Q: What is the target, and what are the starting sequences?

A: The target is a bacterial protein containing a molybdopterin dinucleotide-binding domain, and the binder is a nanobody of 119 residues.

Q: So the target reads: MRAFQPLQVVGYVASRRGDAERGPLVRIRPEDARMRLIDDGELVWVYGPRRHELAPVAYDDSLPKGGIVVRDLAGVAITEIVKLVKMDVDHRPVLTKNLA

And the starting nanobody, numbered sequentially along its chain, reads: QVKLQESGGGLVQPGGSLRLSCASSVPTSDIFFHGWYRQAPGKQRELVAGIDRDGNTNYADSVKGRFTISRDDAKNTVFLQMNSLTTEDTAVYYCNALLRIGGKFQAYWGQGTQVTVSS

In silico complex, binder last:
């Protein structure tokens, strides 16, 4: 069993019609993600106080230690503590460049 | 191309020590995060120790006080000193490095080194 410091929501983005990027996202400090074995761009479950929601992760090295910025996640709010739980990514297809 | 080469694994008795090394083909000063991870048969891969660019370290609770991660930028190498080993430490140990290349973060893994703690 591994114990990590909890992640705290320090910013929330509610996207607007016309934004270039919309939908669920978690921005996280790269070091915090690596400690959890979470890759840049990986889909994770975001466990908040009320529900869990699926969101991709984006590394952001401007964030404070233990802080995350979430976009379009109705189940969480600023100041709340979340846990990120990896999806079972071993089910994704493996692409090989050497089939020829 | 970025390559990580692990060394220092082997067989050791309980209570013994080992020092793992992870040599990088790129300067360790360019690496955002180095991590040592381990995986025992039938178990999930887990973080053992990590060190960031600023020298801040983090350890799994199970190894705190026994293991030490360190970085030698002159040798482009990250070390894991493992003391007071127990059979619970038996696993394949993997080195990982996170770089930022062209504005994107990329993670690289070594092939792993076996550590076996057995009488």
């Amino acid at each position: 069993m591994r114990a990590f410091q909890p992640l705290q929501v320090v910013g929330y983005v509610a996207s607007r019609r016309g934004d270039a990027e919309r939908g669920p996202l978690v921005r996280i400090r790269p070091e915090d993600a690596r400690m959890r074995l979470i890759d840049d761009g990986e889909l994770v479950w975001v466990y908040g106080p009320r529900r869990h929601e699926l969101a991709p992760v984006a590394y952001d090295d401007s964030l404070p230690k233990g802080g995350i910025v979430v976009r379009d996640l109705a189940g969480v709010a600023i100041t709340e503590i979340v846990k990120l739980v990896k999806m079972d990514v071993d089910h994704r297809p493996v692409l090989t460049k050497n089939l020829a | 191309q970025v390559k990580l080469q692990e060394s220092g694994g082997g067989l050791v008795q309980p209570g013994g020590s080992l020092r793992l090394s992870c040599a990088s083909s790129v300067p360790t000063s360019d690496i955002f995060f180095h991590g040592w991870y381990r995986q025992a048969p039938g178990k999930q891969r887990e973080l053992v120790a990590g060190i960031d660019r600023d020298g801040n370290t983090n350890y799994a609770d199970s190894v705190k006080g026994r293991f030490t991660i360190s970085r030698d930028d002159a040798k482009n190498t990250v070390f894991l000193q493992m003391n007071s080993l127990t059979t619970e430490d038996t696993a394949v140990y993997y080195c990982n490095a996170l770089l930022r290349i062209g504005g994107k973060f990329q993670a690289y893994w070594g092939q792993g080194t076996q550590v076996t703690v057995s009488s």

Where do they meet?

A: The target site combines helical Pro30, Glu31, Arg34 and Met35 with Tyr59 on a strand and loop residues including Arg29, Leu37, Asp61 and Lys65. All structures and effects described here are computed predictions, untested by experiment.

Q: Binder Phe33 in CDR1 rests against target Glu31, Arg34 and Met35, and binder Leu98 in CDR3 against target Arg34 and Tyr59. Would binding be better or worse after mutating phenylalanine 33 to aspartate and leucine 98 to lysine?

A: Far worse, by prediction. No reliable pose emerges. Putting charges in place of two hydrophobic contacts probably spoils the packing, though their separate costs are unknown.

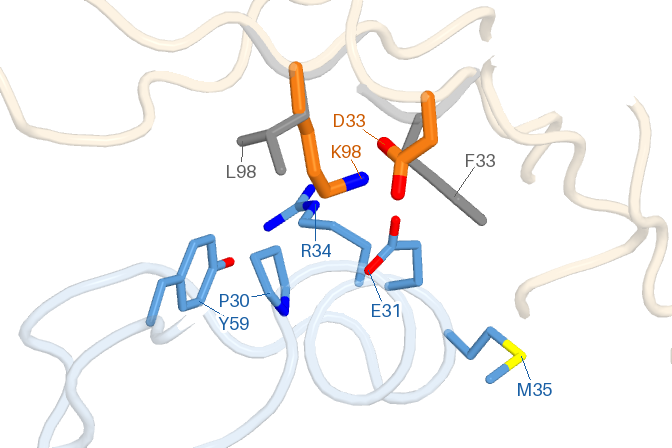
Phenylalanine 33 to aspartate and leucine 98 to lysine, with old side chains gray, new ones orange, and target Glu31, Arg34, Met35 and Tyr59 blue. Only one of the repeated predictions is pictured each time, with dashes for its possible hydrogen bonds; only those that persist from model to model count as bonds in the text.

Q: Judge the variant with phenylalanine 33 to glutamate and alanine 107 to valine, where the CDR3 alanine only grazes target Arg34. Does binding drop?

A: Yes, predicted binding drops steeply, and the nanobody cannot be placed with confidence. The glutamate may be responsible, since it removes a ring from the target helix and brings negative charge toward target Glu31.

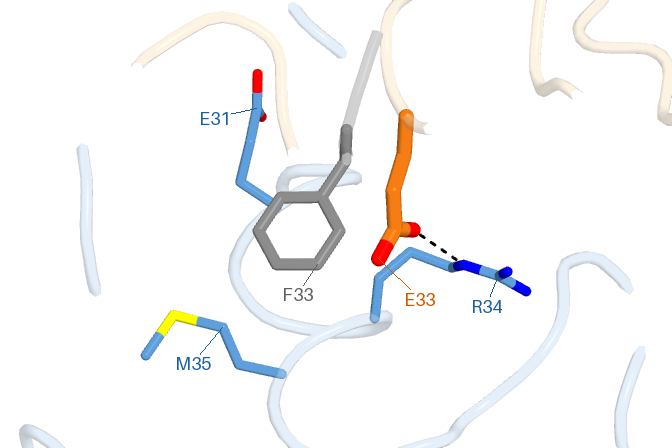
Phenylalanine 33 to glutamate, beside target Glu31, Arg34 and Met35.

Q: Binder Asp52 in CDR2 forms a salt bridge with target Arg29 and lies against Glu31, while binder Asn96 in CDR3 hydrogen-bonds to target Arg34. Would a variant with aspartate 52 to arginine and asparagine 96 to arginine bind better or worse than the parent sequence?

A: Much worse, according to the prediction, with no dependable pose. Each new arginine would face a target arginine, so repulsion and crowding are plausible causes.

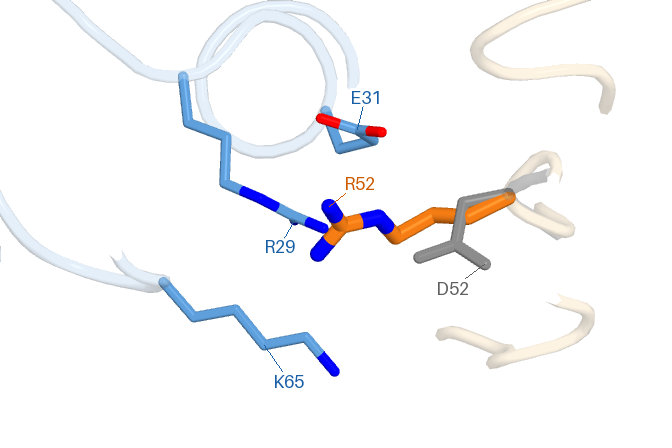
Aspartate 52 to arginine, near target Arg29, Glu31 and Lys65.

Q: Binder Phe32 in CDR1 touches target Asp61, and binder Phe105 in CDR3 lies against target Pro30, Tyr59 and Asp61. Would phenylalanine 32 to tyrosine with phenylalanine 105 to tyrosine be expected to raise or lower binding?

A: Raise it, most likely, and this variant becomes the parent sequence. The pose shifts, and both tyrosines keep those contacts while hydrogen-bonding to target Asp61. Hydroxyls seem to suit that carboxylate at no cost in ring packing, though neither mutation can be credited alone.

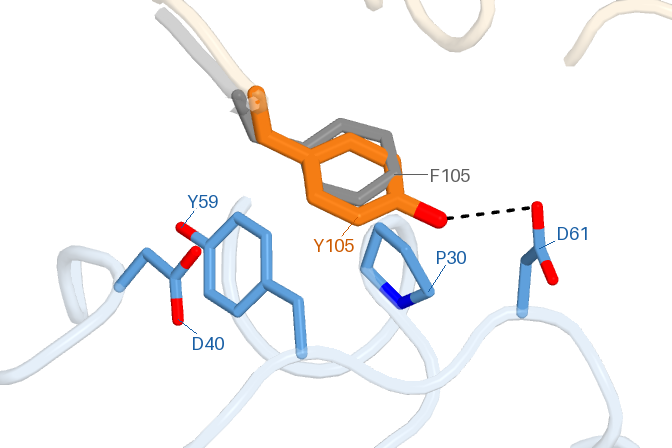
Phenylalanine 105 to tyrosine, with target Pro30, Asp40, Tyr59 and Asp61.

Q: Binder Asp52 still pairs with target Arg29, and binder Tyr105 now bonds to target Asp61. Assess whether aspartate 52 to lysine with tyrosine 105 to phenylalanine damages binding.

A: It does; modelled binding suffers badly, and the pose is uncertain. The starting design accommodates Phe105, so suspicion falls more on a positive charge near target Arg29, although the lost hydroxyl may contribute.

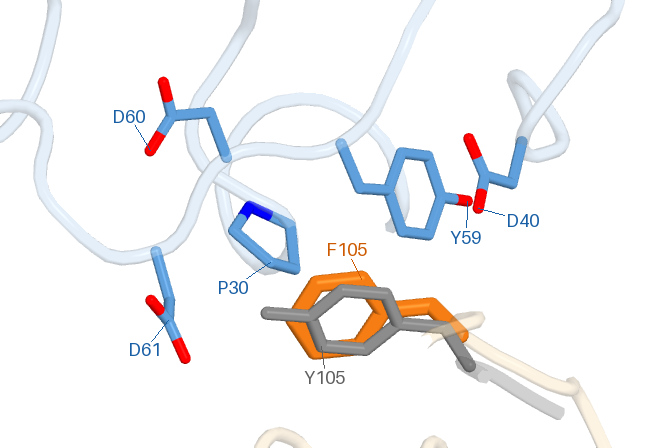
Tyrosine 105 to phenylalanine, beside target Pro30, Tyr59 and Asp61.

Q: Binder Asp54 in CDR2 just brushes target Arg29. Would binding be better or worse after aspartate 54 to glutamine, together with tyrosine 105 to methionine beside target Pro30, Tyr59 and Asp61?

A: Far worse, apparently, with no convincing complex predicted. Methionine offers neither a flat ring nor a hydroxyl, which probably matters more than the change at the marginal position 54.

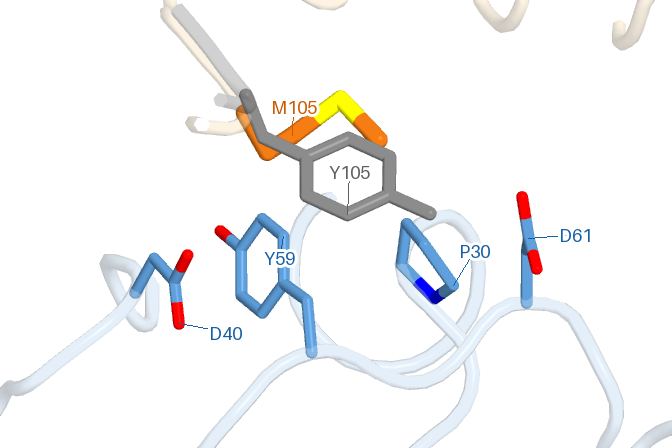
Tyrosine 105 to methionine, near target Pro30, Tyr59 and Asp61.

Q: Binder Phe33 covers target Glu31, Arg34 and Met35, while binder Asn56 in CDR2 has no lasting contact. Judge phenylalanine 33 to tyrosine with asparagine 56 to glutamate: does binding drop?

A: No, it is predicted to climb, and both mutations enter the parent sequence. Binder Tyr33 keeps the same packing partners, and Glu56 gains a salt bridge to target Lys65. That charge pair is the visible explanation, but the tyrosine may also help.

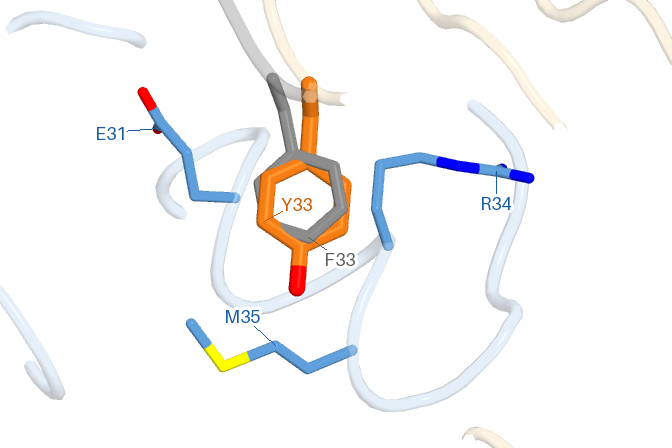
Phenylalanine 33 to tyrosine, with target Glu31, Arg34 and Met35.

Q: Binder Leu98 still sits against target Arg34 and Tyr59. Would a variant with only leucine 98 to lysine bind better or worse than the parent sequence?

A: Much worse in the prediction, which finds no trustworthy pose. Here the lysine alone is enough, probably because it trades hydrophobic packing for a positive charge beside target Arg34.

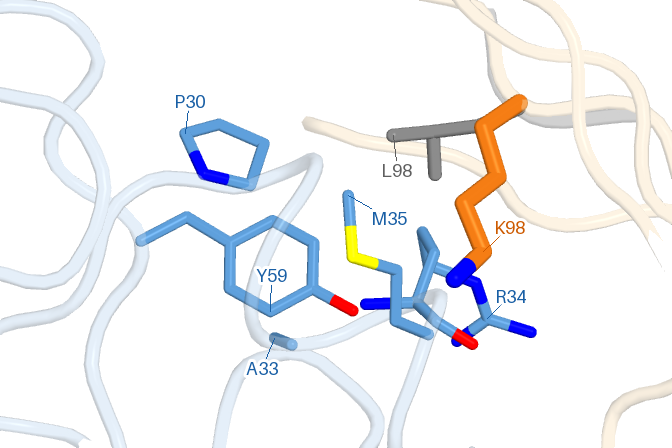
Leucine 98 to lysine, among target Pro30, Arg34, Met35 and Tyr59.

Q: Binder Tyr32 now leans on target Pro30 and Glu31 and hydrogen-bonds to Asp61, while binder Asn96 hardly reaches target Arg34. Would tyrosine 32 to tryptophan with asparagine 96 to tyrosine be expected to raise or lower binding?

A: Lower it, most likely by a lot. No clear pose remains to inspect. Both replacements are larger, so crowding is possible, and position 32 also loses its hydroxyl.

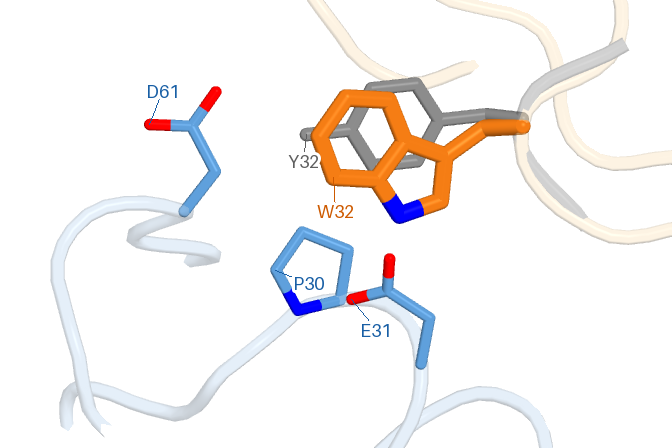
Tyrosine 32 to tryptophan, beside target Pro30, Glu31 and Asp61.

Q: Binder Glu56 pairs with target Lys65, and binder Tyr105 contacts target Pro30, Tyr59 and Asp61. Assess whether glutamate 56 to tyrosine with tyrosine 105 to tryptophan damages binding.

A: It does; computed binding suffers severely, leaving no reliable arrangement. Tyrosine cannot supply the salt bridge, and tryptophan may be the wrong shape to both pack and reach target Asp61. Either could explain the loss.

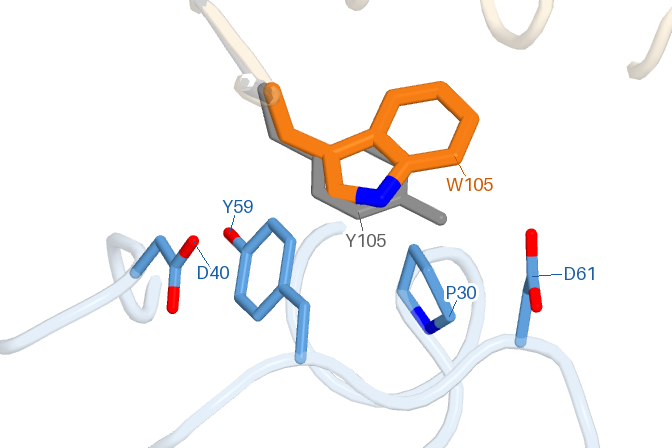
Tyrosine 105 to tryptophan, with target Pro30, Tyr59 and Asp61.

Q: Target Asp61 takes a salt bridge from binder Arg100 in CDR3 and a hydrogen bond from binder Tyr105. Would binding be better or worse after arginine 100 to histidine and tyrosine 105 to methionine?

A: It is predicted to be far worse, without a settled pose. Histidine is shorter and mostly neutral, and methionine lacks a hydroxyl, so the target aspartate presumably loses both partners.

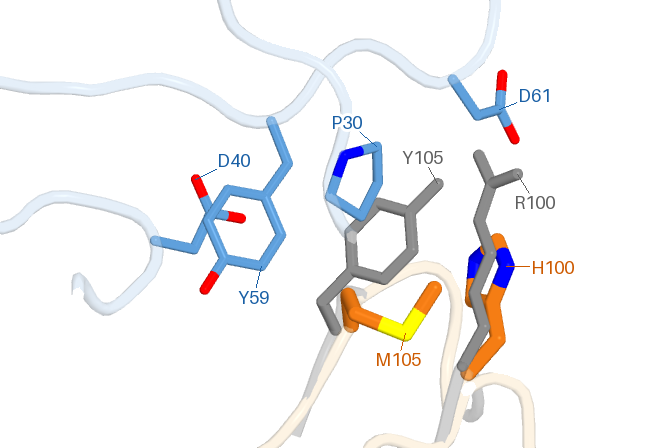
Arginine 100 to histidine and tyrosine 105 to methionine, near target Pro30, Tyr59 and Asp61.

Q: In CDR3, binder Asn96 skims target Arg34, and binder Tyr108 makes no consistent contact. Judge asparagine 96 to aspartate with tyrosine 108 to lysine: does binding drop?

A: Yes, predicted binding drops. Yet binder Asp96 forms a salt bridge with target Arg34, binder Asp52 regains one with target Arg29, and binder Leu98 picks up target Pro30. Binder Lys108 has no steady partner. The contacts do not explain this loss.

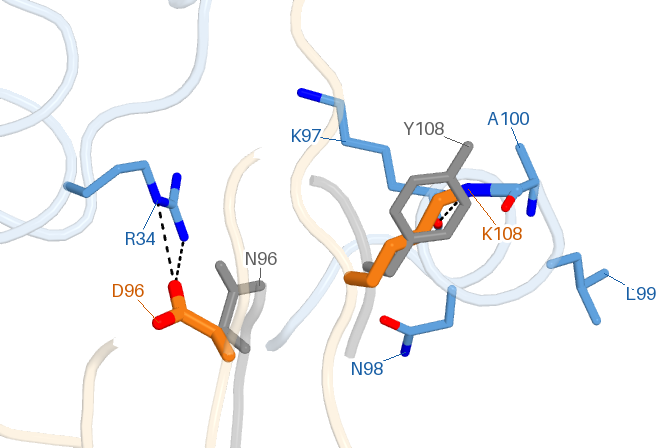
Asparagine 96 to aspartate and tyrosine 108 to lysine, with target Arg34 and target Lys97 through Ala100.

Q: Would leucine 98 to isoleucine, at the contact with target Arg34 and Tyr59, give better or worse binding than the parent sequence?

A: Far worse, as modelled, with no credible pose. Size and hydrophobicity hardly change, so shape is the likely issue: isoleucine branches closer to the backbone and may not fit the same space.

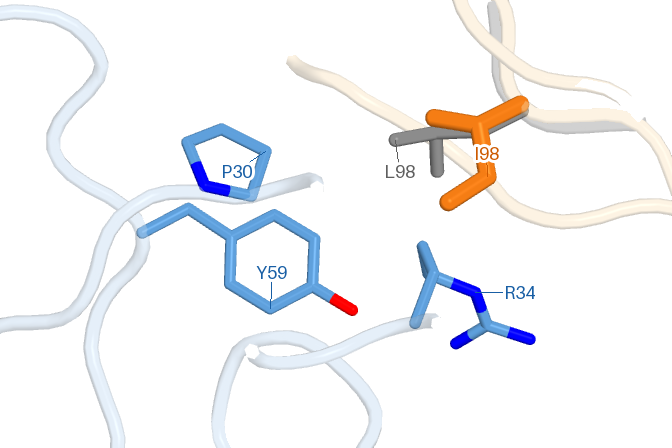
Leucine 98 to isoleucine, beside target Pro30, Arg34 and Tyr59.

Q: In the parent sequence, binder Asp52 lies near the like charge of target Glu31 and lacks its original salt bridge. Would aspartate 52 to asparagine be expected to raise or lower binding?

A: Raise it, most likely, and the mutation is carried forward. Binder Asn52 touches and hydrogen-bonds to target Glu31, suggesting that a similarly sized amide turns repulsion into attraction. Elsewhere, binder Glu56 now pairs with target Arg29, though close to Glu31, and binder Tyr32 loses its hydrogen bond to target Asp61.

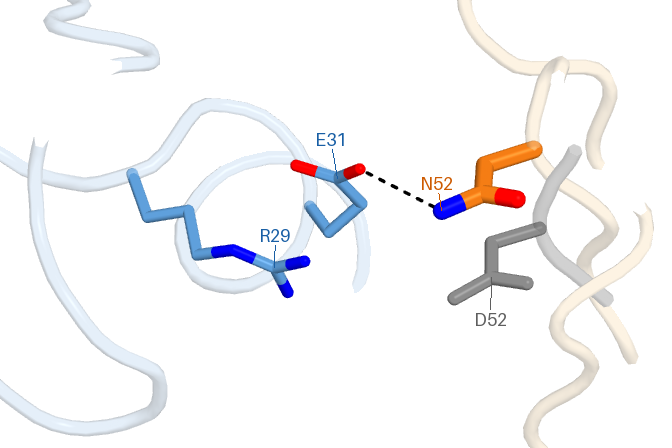
Aspartate 52 to asparagine, with target Arg29 and Glu31.

Q: Binder Asn58 in CDR2 touches target Met35, and binder Arg100 pairs with target Asp61. Assess whether asparagine 58 to aspartate with arginine 100 to lysine damages binding.

A: It doesn't; predicted binding improves, and both join the parent sequence. Binder Asp58 still touches the methionine, and Lys100 preserves the salt bridge. With the same partners as before, the contacts leave the gain unexplained.

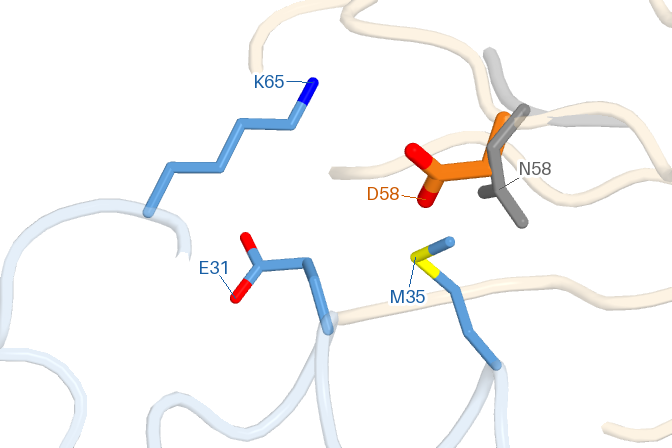
Asparagine 58 to aspartate, near target Glu31, Met35 and Lys65.

Q: Binder Tyr32 contacts target Pro30, Glu31 and Asp61, hydrogen-bonding to Glu31, while binder Tyr33 rests on target Glu31 and Arg34. Would binding be better or worse after tyrosine 32 to proline and tyrosine 33 to valine?

A: Much worse, by prediction. Binder Val33 keeps its partners, but Pro32 has no steady contact and the pose shifts. Binder Tyr37 gains packing against target Arg34 and binder Tyr105 a backbone hydrogen bond with target Asp40, while binder Trp109 leaves target Leu37. These gains apparently cannot make up for two rings.

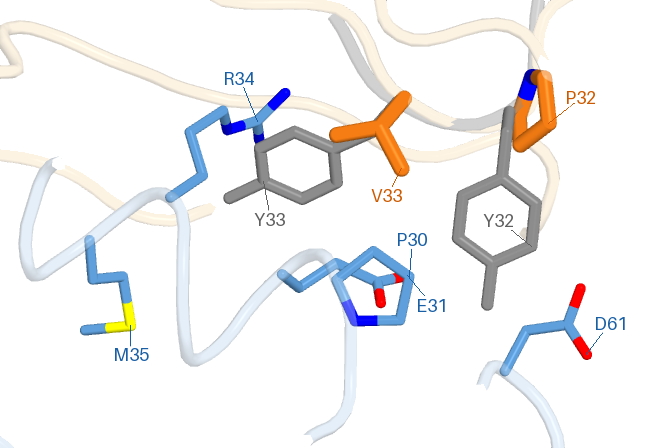
Tyrosine 32 to proline and tyrosine 33 to valine, with target Pro30, Glu31, Arg34 and Asp61.

Q: Binder Glu56 pairs with target Arg29 near Glu31, and binder Tyr105 still meets target Pro30, Tyr59 and Asp61. Judge glutamate 56 to threonine with tyrosine 105 to threonine: does binding drop?

A: Yes, it is expected to drop sharply, and no firm pose appears. Threonine is uncharged and short, so it probably replaces neither the salt bridge nor the ring's reach.

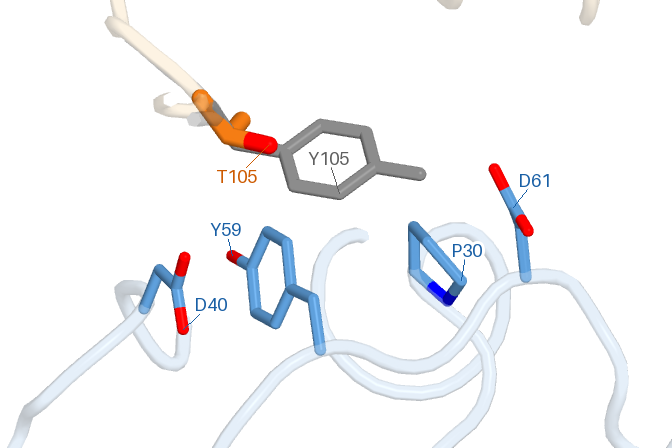
Tyrosine 105 to threonine, beside target Pro30, Tyr59 and Asp61.

Q: Take tyrosine 33 to histidine, against target Glu31 and Arg34, with tyrosine 105 to arginine, against target Pro30, Tyr59 and Asp61. Would this variant bind better or worse than the parent sequence?

A: Far worse in the prediction, with its placement unresolved. Arginine could in principle pair with target Asp61, but losing one ring and shrinking the other may cost too much packing.

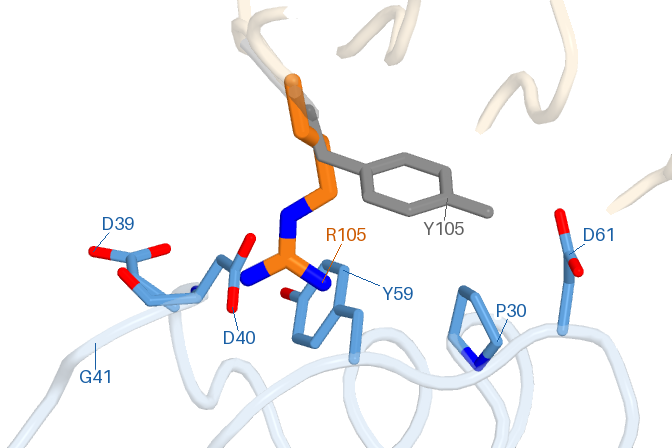
Tyrosine 105 to arginine, near target Pro30, Asp40, Tyr59 and Asp61.

Q: Which design comes out best overall?

A: The one carrying Tyr32, Tyr33, Asn52, Glu56, Asp58, Lys100 and Tyr105. It is predicted to bind far better than the start, with a confidently modelled interface.

Its sequence is: QVKLQESGGGLVQPGGSLRLSCASSVPTSDIYYHGWYRQAPGKQRELVAGINRDGETDYADSVKGRFTISRDDAKNTVFLQMNSLTTEDTAVYYCNALLKIGGKYQAYWGQGTQVTVSS

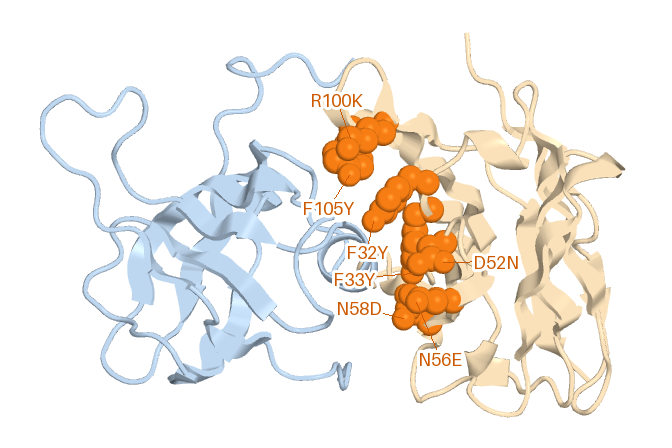
The whole final complex, with the target pale blue, the binder pale orange and side chains that differ from the start as orange spheres.

Q: What does this target want from a binder?

A: The predictions favor aromatic packing around the target helix, with polar groups matched to nearby charges. Binder tyrosines at 32 and 33 together cover target Pro30, Glu31 and Arg34, and leucine at 98 fits against target Arg34 and Tyr59. Binder Tyr105 lies on target Pro30 and Tyr59 and offers its hydroxyl to target Asp61, which also takes a positive charge from binder position 100.

In CDR2, they favor a neutral amide at 52 facing target Glu31, and a glutamate at 56 within reach of a basic target residue. Binder Asp58 and framework Leu47 meet target Met35, while the unmutated framework Tyr37, Arg45 and Trp109 surround target Leu37.

They most clearly disfavor lysine or isoleucine at binder position 98. Paired mutations also argue, less directly, against acids at 33, positive charge at 52, bulky residues at 96, stripping the CDR1 rings and replacing Tyr105. An added salt bridge does not by itself ensure better predicted binding.